Client: A phenylalanine on one of the target's helices sits amid several antibody side chains. The target is a DUF86 domain-containing protein from Herbaspirillum: MLNSHAQDIASRYMLIVTRLAEMAGANLIVGDLVRAATRNCLVAMHAAGAECAEIRRWVGGLIGEHISSSAIPNARAMDTWVNARNHMEFLLFIEEHDELAGRAGFNAQRAKTFH

My starting antibody Fv is: VH: QVQLVQSGAEVKKPGSSVKVSCKASGGYLEKYTIGWVRQAPGQGLEWVGSVFAYHLTPNYARKFQGRVTITADKSSNIAYMELTSLRFEDTAVYYCARVNLLFDFEKRIPKPSRIDVWGQGTTVTVSS VL: QSALTQPPSASGSPGQSVTISCTGTYNDTRLMNYVSWYQQHAGKVPKLMIFEAKLRPSGVPDRFSGSKSGNTASLTVSGLQAEDEADYYCSSIDEEEKTLVFGGGTKLTVL

Modelled complex:
């Protein structure tokens, strides 16, 4: 079960992407912001003790439910949510792959660097 | 926006090789697969293979195993497809493609899903 | 032969709706998980119209819609216009090879 601190981080991330999707729907360019918000969410959830599989199920589930709803008003907003999901999955995939290869990842960054 | 610009048309003899380049501009390829799709005259679309730009790991359709090499150069944002031992039936338009990925977390492999950017195509004609 | 079967042709009059099917050759629902549709006008490069069975990328008119039921995905073009005359290809993943597979294509004629 995902701990409550990590759940709060995920909830704040969902609010951020909602606002970025609104900006994209208003023709603003948000791609870099989406990528940064997604990375910050994953790093913070890792630091709170969440494992990659827990993050993928929890955040992926939230995004997937939102994409499946009728609440997204236009194609630019939908593109933003799809890009957020895709970037989250990419980052989690390379983290799991890099950990198995013995490379530095979220855990190494969390343990060795303070931001 | 990302654009994919391919090298020019090629006329080749049977038994020779061709190498087609694909330069991405306006973006980075690292989180995508660069795929190659061909279309013979009057025929449908056919997948040739791909390279996952992050790891530079290729994946080839079985039909082309042993004859195709797909590579990418991260520093220049150029991908290449080389097809050897050319035959008359290799005559086609060859498209490079930016391919979005799904991820199989159990098998730990990327899977191609959709092509969101197409190159302009490179006509390769194999004739004697 | 393709693992995805499409009718070779379809037709409709301006203003009507036309539906193009894409059926898996095997009863393997994984082929339908992430179906994409591409439009290709004669002599042009293909263009993505639908992905993940029903999602429409920005810049594609909303008269193009997609659906999935069982082992079949469908592309519906409503309010048919002359410029919709093109070849349409479905695609999905070949889960065994981890490659893309394309349907044979459907030539849509606007009468």
């Amino acid at each position: 079960m995902l701990n409550s601190h990590a759940q709060d981080i995920a909830s704040r991330y969902m609010l951020i992407v909602t606002r970025l999707a609104e900006m994209a729907g208003a023709n603003l360019i948000v791609g870099d912001l989406v990528r940064a918000a997604t990375r910050n969410c994953l790093v913070a959830m890792h630091a709170a003790g969440a494992e990659c599989a827990e993050i993928r199920r929890w955040v992926g589930g939230l995004i997937g439910e939102h994409i499946s709803s009728s609440a997204i008003p236009n194609a630019r907003a939908m593109d933003t949510w799809v890009n957020a999901r895709n970037h989250m999955e990419f980052l989690l995939f390379i983290e799991e792959h890099d950990e198995l290869a013995g490379r530095a990842g979220f855990n190494a960054q969390r343990a060795k660097t303070f931001h | 926006q990302v654009q994919l610009v391919q090298s020019g048309a090629e006329v080749k003899k049977p038994g020779s090789s061709v190498k087609v380049s694909c330069k991405a501009s306006g973006g980075y390829l690292e989180k995508y697969t660069i795929g190659w799709v061909r279309q013979a005259p009057g025929q449908g679309l056919e997948w040739v293979g791909s390279v996952f730009a992050y790891h530079l790991t290729p994946n080839y359709a079985r039909k082309f195993q042993g004859r195709v090499t797909i590579t990418a150069d991260k520093s220049s944002n150029i991908a290449y497809m080389e097809l050897t031992s050319l035959r008359f039936e290799d005559t086609a338009v060859y498209y490079c493609a930016r391919v979005n990925l799904l991820f199989d977390f159990e098998k730990r492999i990327p899977k191609p899903s959709r092509i969101d950017v197409w190159g302009q195509g490179t006509t390769v004609t194999v004739s004697s | 032969q393709s693992a995805l079967t499409q009718p070779p042709s379809a037709s409709g009059s301006p203003g009507q709706s036309v539906t193009i099917s894409c059926t898996g050759t095997y009863n393997d629902t994984r082929l339908m998980n992430y179906v994409s549709w591409y439009q290709q006008h004669a002599g042009k490069v293909p263009k993505l119209m639908i992905f993940e069975a029903k999602l429409r990328p920005s810049g594609v008119p909303d008269r193009f819609s997609g659906s999935k039921s069982g082992n079949t995905a469908s592309l519906t073009v409503s309010g048919l216009q002359a410029e919709d005359e093109a070849d349409y290809y479905c695609s999905s993943i070949d889960e065994e090879e981890k490659t893309l597979v394309f349907g044979g294509g459907t030539k849509l004629t606007v009468l």

What holds them together?

Consultant: That residue, Phe90, forms a greasy patch with Phe93 and Ile94, covered by heavy-chain aromatics. The light chain meets the stretch from Ala75 to Arg85. Every structure and binding outcome here comes from computation, not experiment. H: and L: mark heavy and light residues, target residues have no prefix, and numbering runs sequentially along each chain.

Client: What would you expect from histidine in place of H:Lys31 and tyrosine in place of L:Ser58?

Consultant: Much weaker binding, probably. The histidine keeps Phe90 and adds His87, but the tyrosine loses serine's hydrogen bond to Asp79. That loss may matter, though the swaps can't be separated.

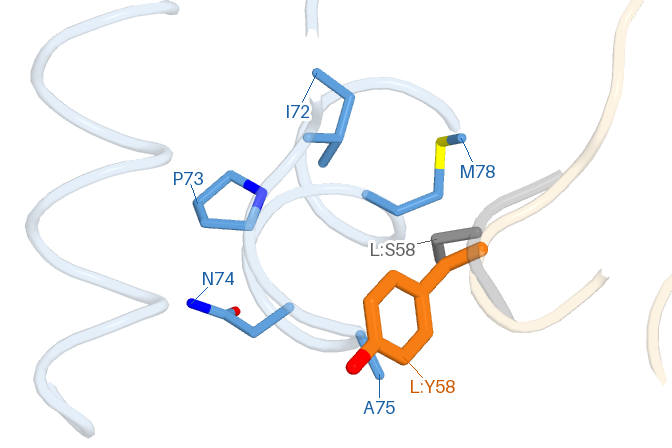
Tyrosine in place of L:Ser58 near Ala75 and Met78, with old side chains gray, new ones orange and target residues blue. Only one of the repeated predictions is pictured each time, with dashes for its possible hydrogen bonds; some don't hold up in repeat predictions, and the text doesn't count them.

Client: Evaluate asparagine in place of H:Tyr54 with proline in place of H:Ile109.

Consultant: Predicted affinity drops sharply, and no reliable complex emerges. The tyrosine lies against Phe90 and Ile94 and hydrogen-bonds to Asp98, while the isoleucine only grazes Phe93. Asparagine may cover too little, or proline may distort CDR-H3.

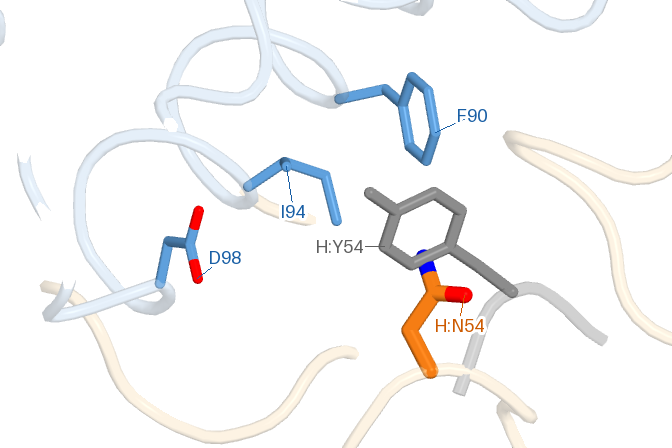
Asparagine in place of H:Tyr54, with Phe90, Ile94 and Asp98.

Client: True or false: glutamate in place of H:Lys31 with threonine in place of H:Ile109 changes little.

Consultant: False; modelled binding deteriorates badly. The lysine rests on Phe90 in the starting design, but this candidate's placement is too uncertain to show what either replacement does.

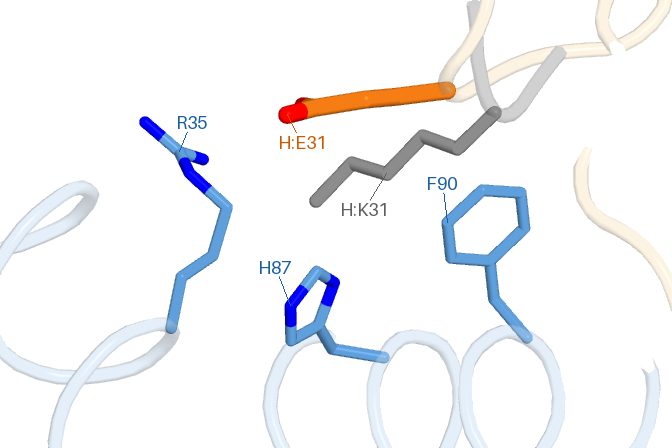
Glutamate in place of H:Lys31, with Arg35, His87 and Phe90.

Client: I'm thinking about tyrosine in place of H:His55 and threonine in place of H:Ile109. Worth it?

Consultant: Probably, yes. A gain is predicted, making this the current lead. Histidine packs against His97, whereas tyrosine lightly brushes Phe93, Ile94 and His97; threonine makes no lasting contact. The benefit may be indirect: H:Lys31 gains a hydrogen bond to Asn83, the H:Leu101 backbone gains one to Asn86, and H:Arg114 no longer crowds the like-charged Arg85.

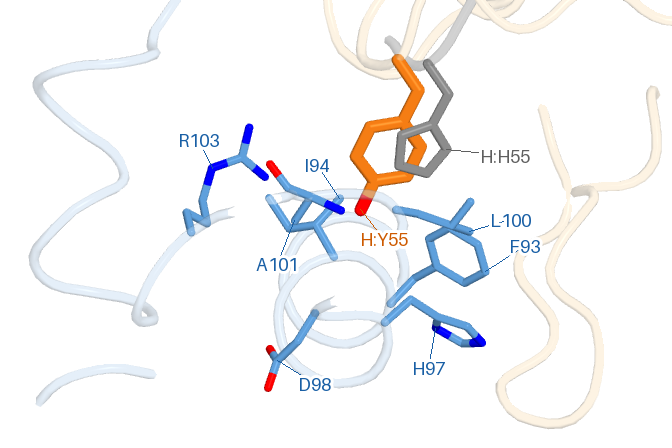
Tyrosine in place of H:His55, with Phe93, Ile94 and His97.

Client: What should I expect from glutamate in place of H:Lys31 and phenylalanine in place of H:Tyr55?

Consultant: Likely far weaker binding, with no dependable pose. The pair removes the lysine that touches Asn83, Asn86 and Phe90, along with the tyrosine's hydroxyl. Either could contribute.

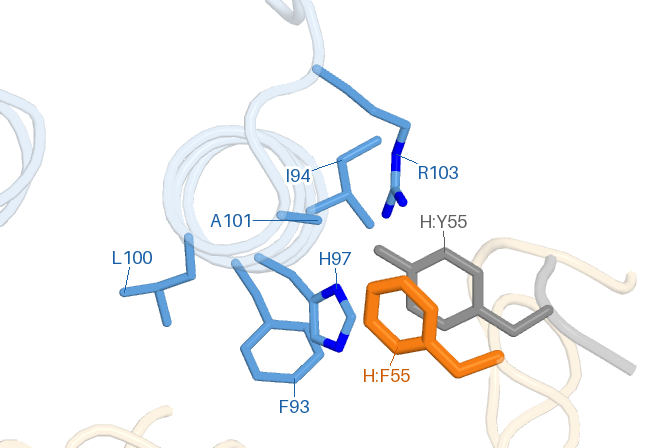
Phenylalanine in place of H:Tyr55, with Phe93, Ile94 and His97.

Client: Assess methionine in place of H:Glu30 with tryptophan in place of H:Tyr55.

Consultant: There is no discernible effect on predicted affinity, so the current lead stays. Methionine trades contact with Thr113 for Phe114, and tryptophan settles against Phe93, His97 and Asp98. A larger ring seems to fit, without a net benefit in this pairing.

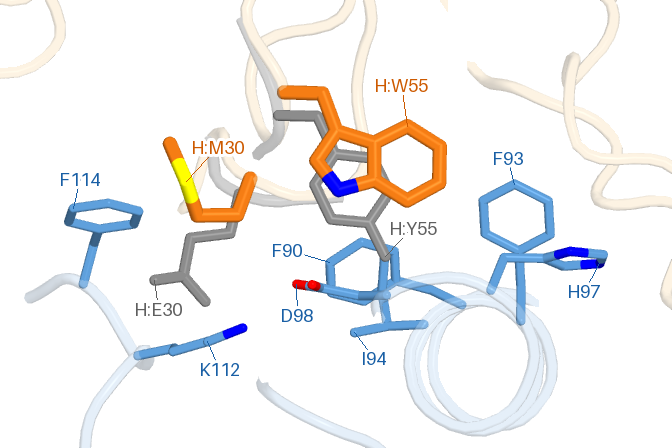
Tryptophan in place of H:Tyr55 and methionine in place of H:Glu30, with Phe93, His97, Asp98 and Phe114.

Client: True or false: valine in place of both H:Lys31 and H:Tyr54 makes little difference.

Consultant: False; computed binding falls steeply, and the antibody finds no convincing position. Both original residues reach Phe90. Valine is hydrophobic but may be too short, and it can't supply lysine's hydrogen bond.

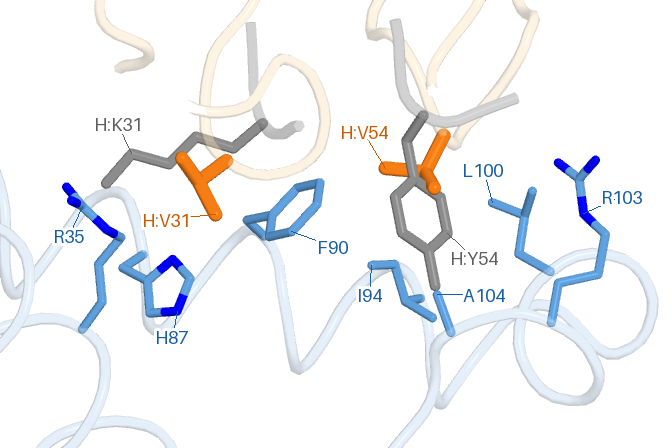
Valine in place of H:Tyr54 and H:Lys31, with His87, Phe90 and Ile94.

Client: Is glutamine in place of H:Tyr54 with glutamate in place of H:Phe105 worthwhile?

Consultant: Probably not; a large loss is predicted. The pose shifts, and glutamine keeps Ile94 but loses Phe90. Where phenylalanine spans Arg56, Leu92, Phe93 and Glu96, glutamate touches only Arg56. Opposite charge seems a poor substitute for that broad packing.

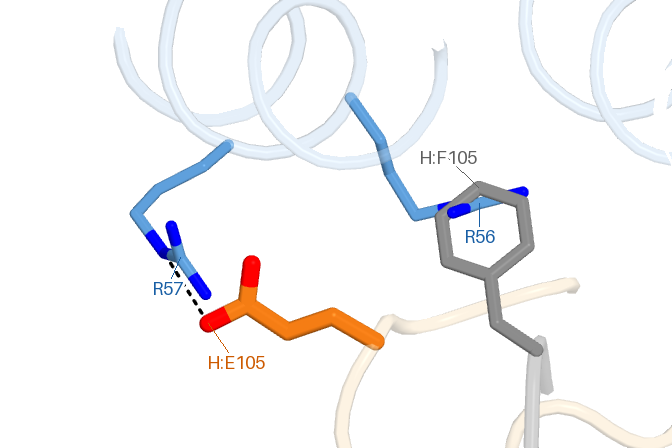
Glutamate in place of H:Phe105, with Arg56 and Arg57.

Client: What would you expect from leucine in place of H:Tyr54 and histidine in place of H:Tyr55?

Consultant: Much weaker binding, probably, and there is no trustworthy pose. Histidine at H:55 is compatible with the starting complex, so I suspect leucine, which may cover Phe90 and Ile94 less well than a flat ring.

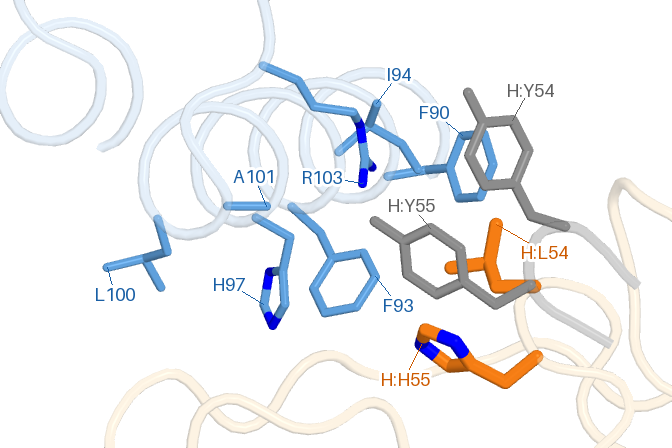
Leucine in place of H:Tyr54 and histidine in place of H:Tyr55, with Phe90, Ile94 and His97.

Client: Evaluate phenylalanine in place of H:Leu29 with alanine in place of H:Leu101.

Consultant: Predicted affinity increases, and this becomes the current lead. H:29 has no steady target contact before or after, and H:101 keeps its backbone hydrogen bond to Asn86. H:Phe105 gains Glu89 but loses a backbone bond to His97, which H:Arg108 now touches. These contacts don't clearly explain the gain.

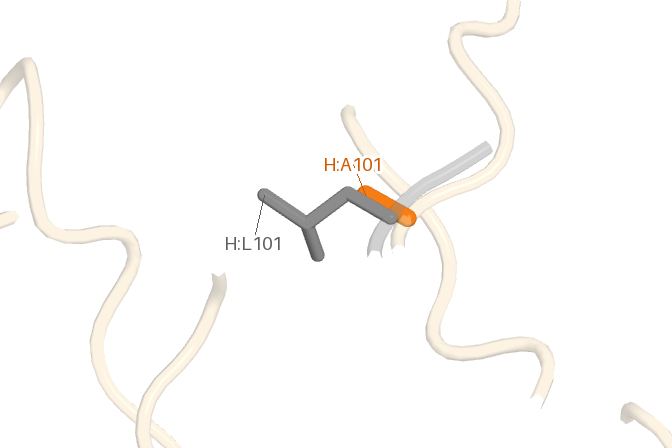
Alanine in place of H:Leu101, with no target residue close enough to draw.

Client: True or false: glycine in place of H:Phe103 with leucine in place of L:Ser58 hardly matters.

Consultant: False; modelled binding deteriorates severely, leaving no credible complex. Glycine removes a ring lying across Glu89, Phe90 and Phe93, and leucine lacks the hydroxyl that bonds to Asp79. Both losses are plausible causes.

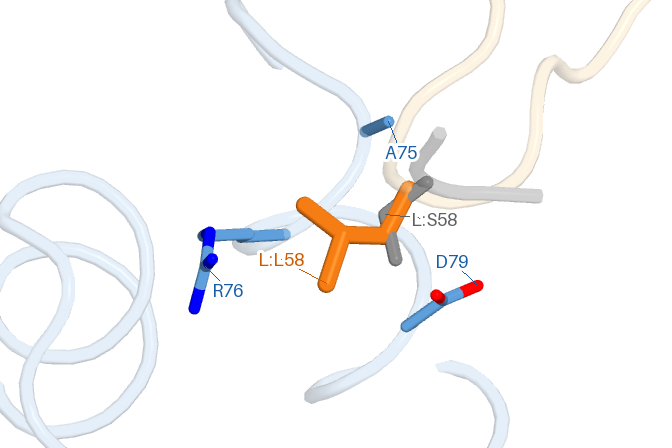
Leucine in place of L:Ser58, with Ala75, Arg76 and Asp79.

Client: How about tryptophan in place of H:Lys31 and tyrosine in place of L:Ser58?

Consultant: Probably not worth it; binding is predicted to fall. Tryptophan packs against Arg35, His87, Phe90 and Phe114 but forfeits lysine's hydrogen bonds to Asn83 and Asn86. Tyrosine bonds to Arg76 and keeps the backbone link to Asp79, yet loses the side-chain one. The new contacts apparently don't repay those losses.

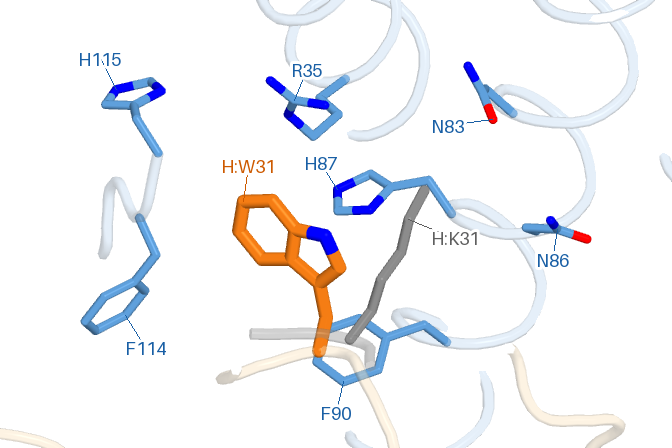
Tryptophan in place of H:Lys31, with Arg35, Asn83, Asn86, His87, Phe90 and Phe114.

Client: What would you expect from phenylalanine in place of both H:Tyr54 and H:Tyr55?

Consultant: Weaker binding, likely. H:54 keeps Phe90 and Ile94 and adds His115, while H:55 moves from His97 to Ile94 and Leu100. The hydroxyls may help, but neither has a steady hydrogen bond in the current lead, so the reason is unclear.

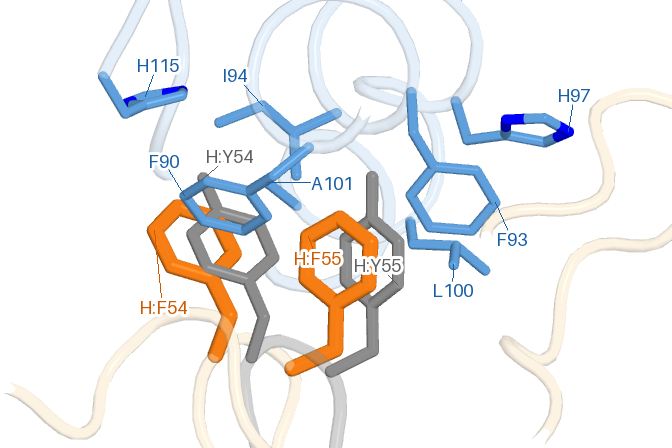
Phenylalanine in place of H:Tyr54 and H:Tyr55, with Phe90, Ile94, Leu100 and His115.

Client: Assess aspartate in place of H:Tyr28 with valine in place of H:Phe105.

Consultant: Computed affinity decreases. The tyrosine packs against Arg35 and His87, whereas aspartate only skims Arg35. Valine retains Arg56 but loses Glu89, Leu92, Phe93 and Glu96. Like glutamate there, it seems too small to span that surface.

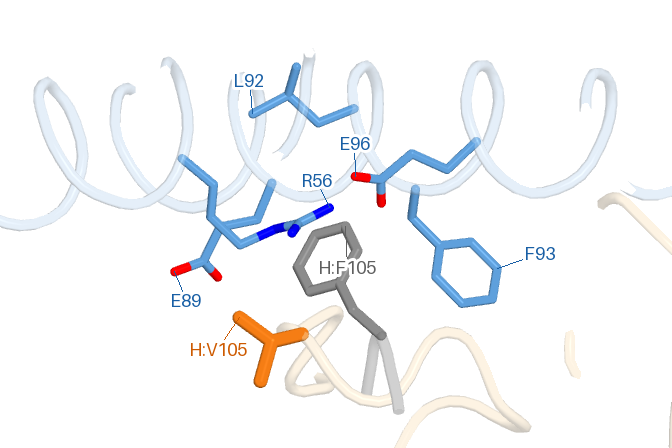
Valine in place of H:Phe105, with Arg56, Glu89, Leu92, Phe93 and Glu96.

Client: True or false: phenylalanine in place of both H:Glu30 and H:Tyr55 changes little.

Consultant: False; predicted binding deteriorates. H:30 goes from grazing Phe90 to packing on it and Phe114, and H:55 spreads beyond His97 to Phe93, Ile94 and Asp98. However, H:Tyr28 loses Arg35 and His87, and H:Lys31 loses its bond to Asn83, suggesting a disturbed CDR-H1.

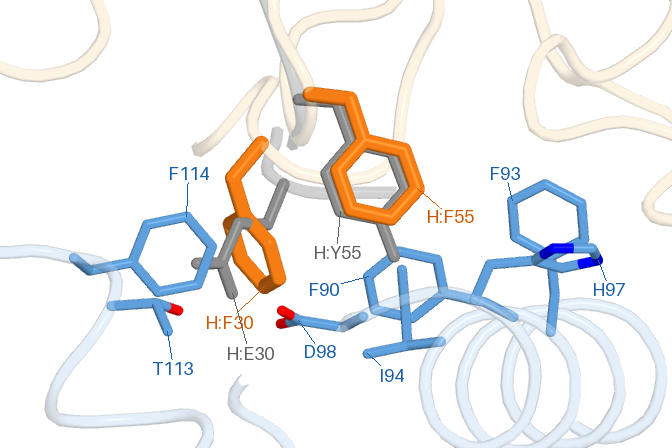
Phenylalanine in place of H:Tyr55 and H:Glu30, with Phe90, Phe93, His97 and Phe114.

Client: I'm considering glutamate in place of H:Lys31 and isoleucine in place of L:Leu55. Worth it?

Consultant: Probably, yes. A gain is predicted, so this becomes the current lead. Glutamate gives up lysine's bonds to Asn83 and Asn86, keeps Phe90, and forms a salt bridge with Arg35 and a hydrogen bond to His87. H:Tyr28 and H:Tyr32 gain hydrogen bonds to Asp32 and Arg35, respectively. Isoleucine rests on Met78 just as leucine does. The new polar network is the likeliest explanation, but the earlier candidates with this glutamate fare badly, so any benefit seems to depend on the accompanying residues.

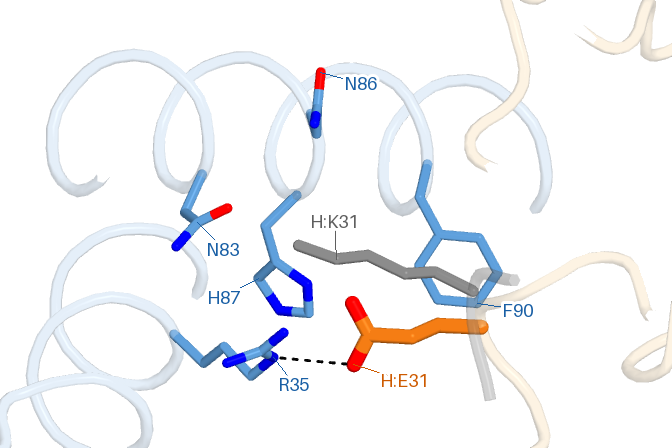
Glutamate in place of H:Lys31, with Arg35, His87 and Phe90.

Client: Which design is best overall?

Consultant: That one, with a confidently modelled interface and far stronger predicted binding than the start. It carries H:Phe29, H:Glu31, H:Tyr55, H:Ala101, H:Thr109 and L:Ile55: VH: QVQLVQSGAEVKKPGSSVKVSCKASGGYFEEYTIGWVRQAPGQGLEWVGSVFAYYLTPNYARKFQGRVTITADKSSNIAYMELTSLRFEDTAVYYCARVNALFDFEKRTPKPSRIDVWGQGTTVTVSS VL: QSALTQPPSASGSPGQSVTISCTGTYNDTRLMNYVSWYQQHAGKVPKLMIFEAKIRPSGVPDRFSGSKSGNTASLTVSGLQAEDEADYYCSSIDEEEKTLVFGGGTKLTVL

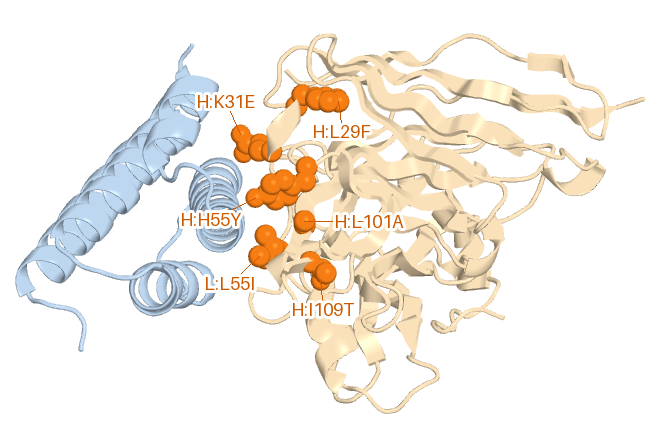
The whole final complex, target pale blue and binder pale orange, with side chains that differ from the start as orange spheres.

Client: So what does this target want?

Consultant: The predictions favor an aromatic core: H:Phe52, H:Tyr54 and H:Phe103 around Phe90, and H:Phe105 stretching from Arg56 to Phe93. Beside it, they favor tyrosine at H:55, whose hydroxyl can bond to Asp98 and the Ile94 backbone, though tryptophan appears tolerated.

At the edges they favor polar partners: H:Tyr28, H:Tyr32 and, in this setting, H:Glu31 around Arg35, L:Glu52 against Arg85, and the small hydroxyl-bearing L:Ser58 at Asp79. An aliphatic residue at L:55 suits Met78.

Because the swaps come in pairs, individual credit is uncertain. Still, the predictions argue against replacing H:54, H:103 or H:105 with nonaromatic residues, putting bulk at L:58, or trading edge hydrogen bonds for extra packing.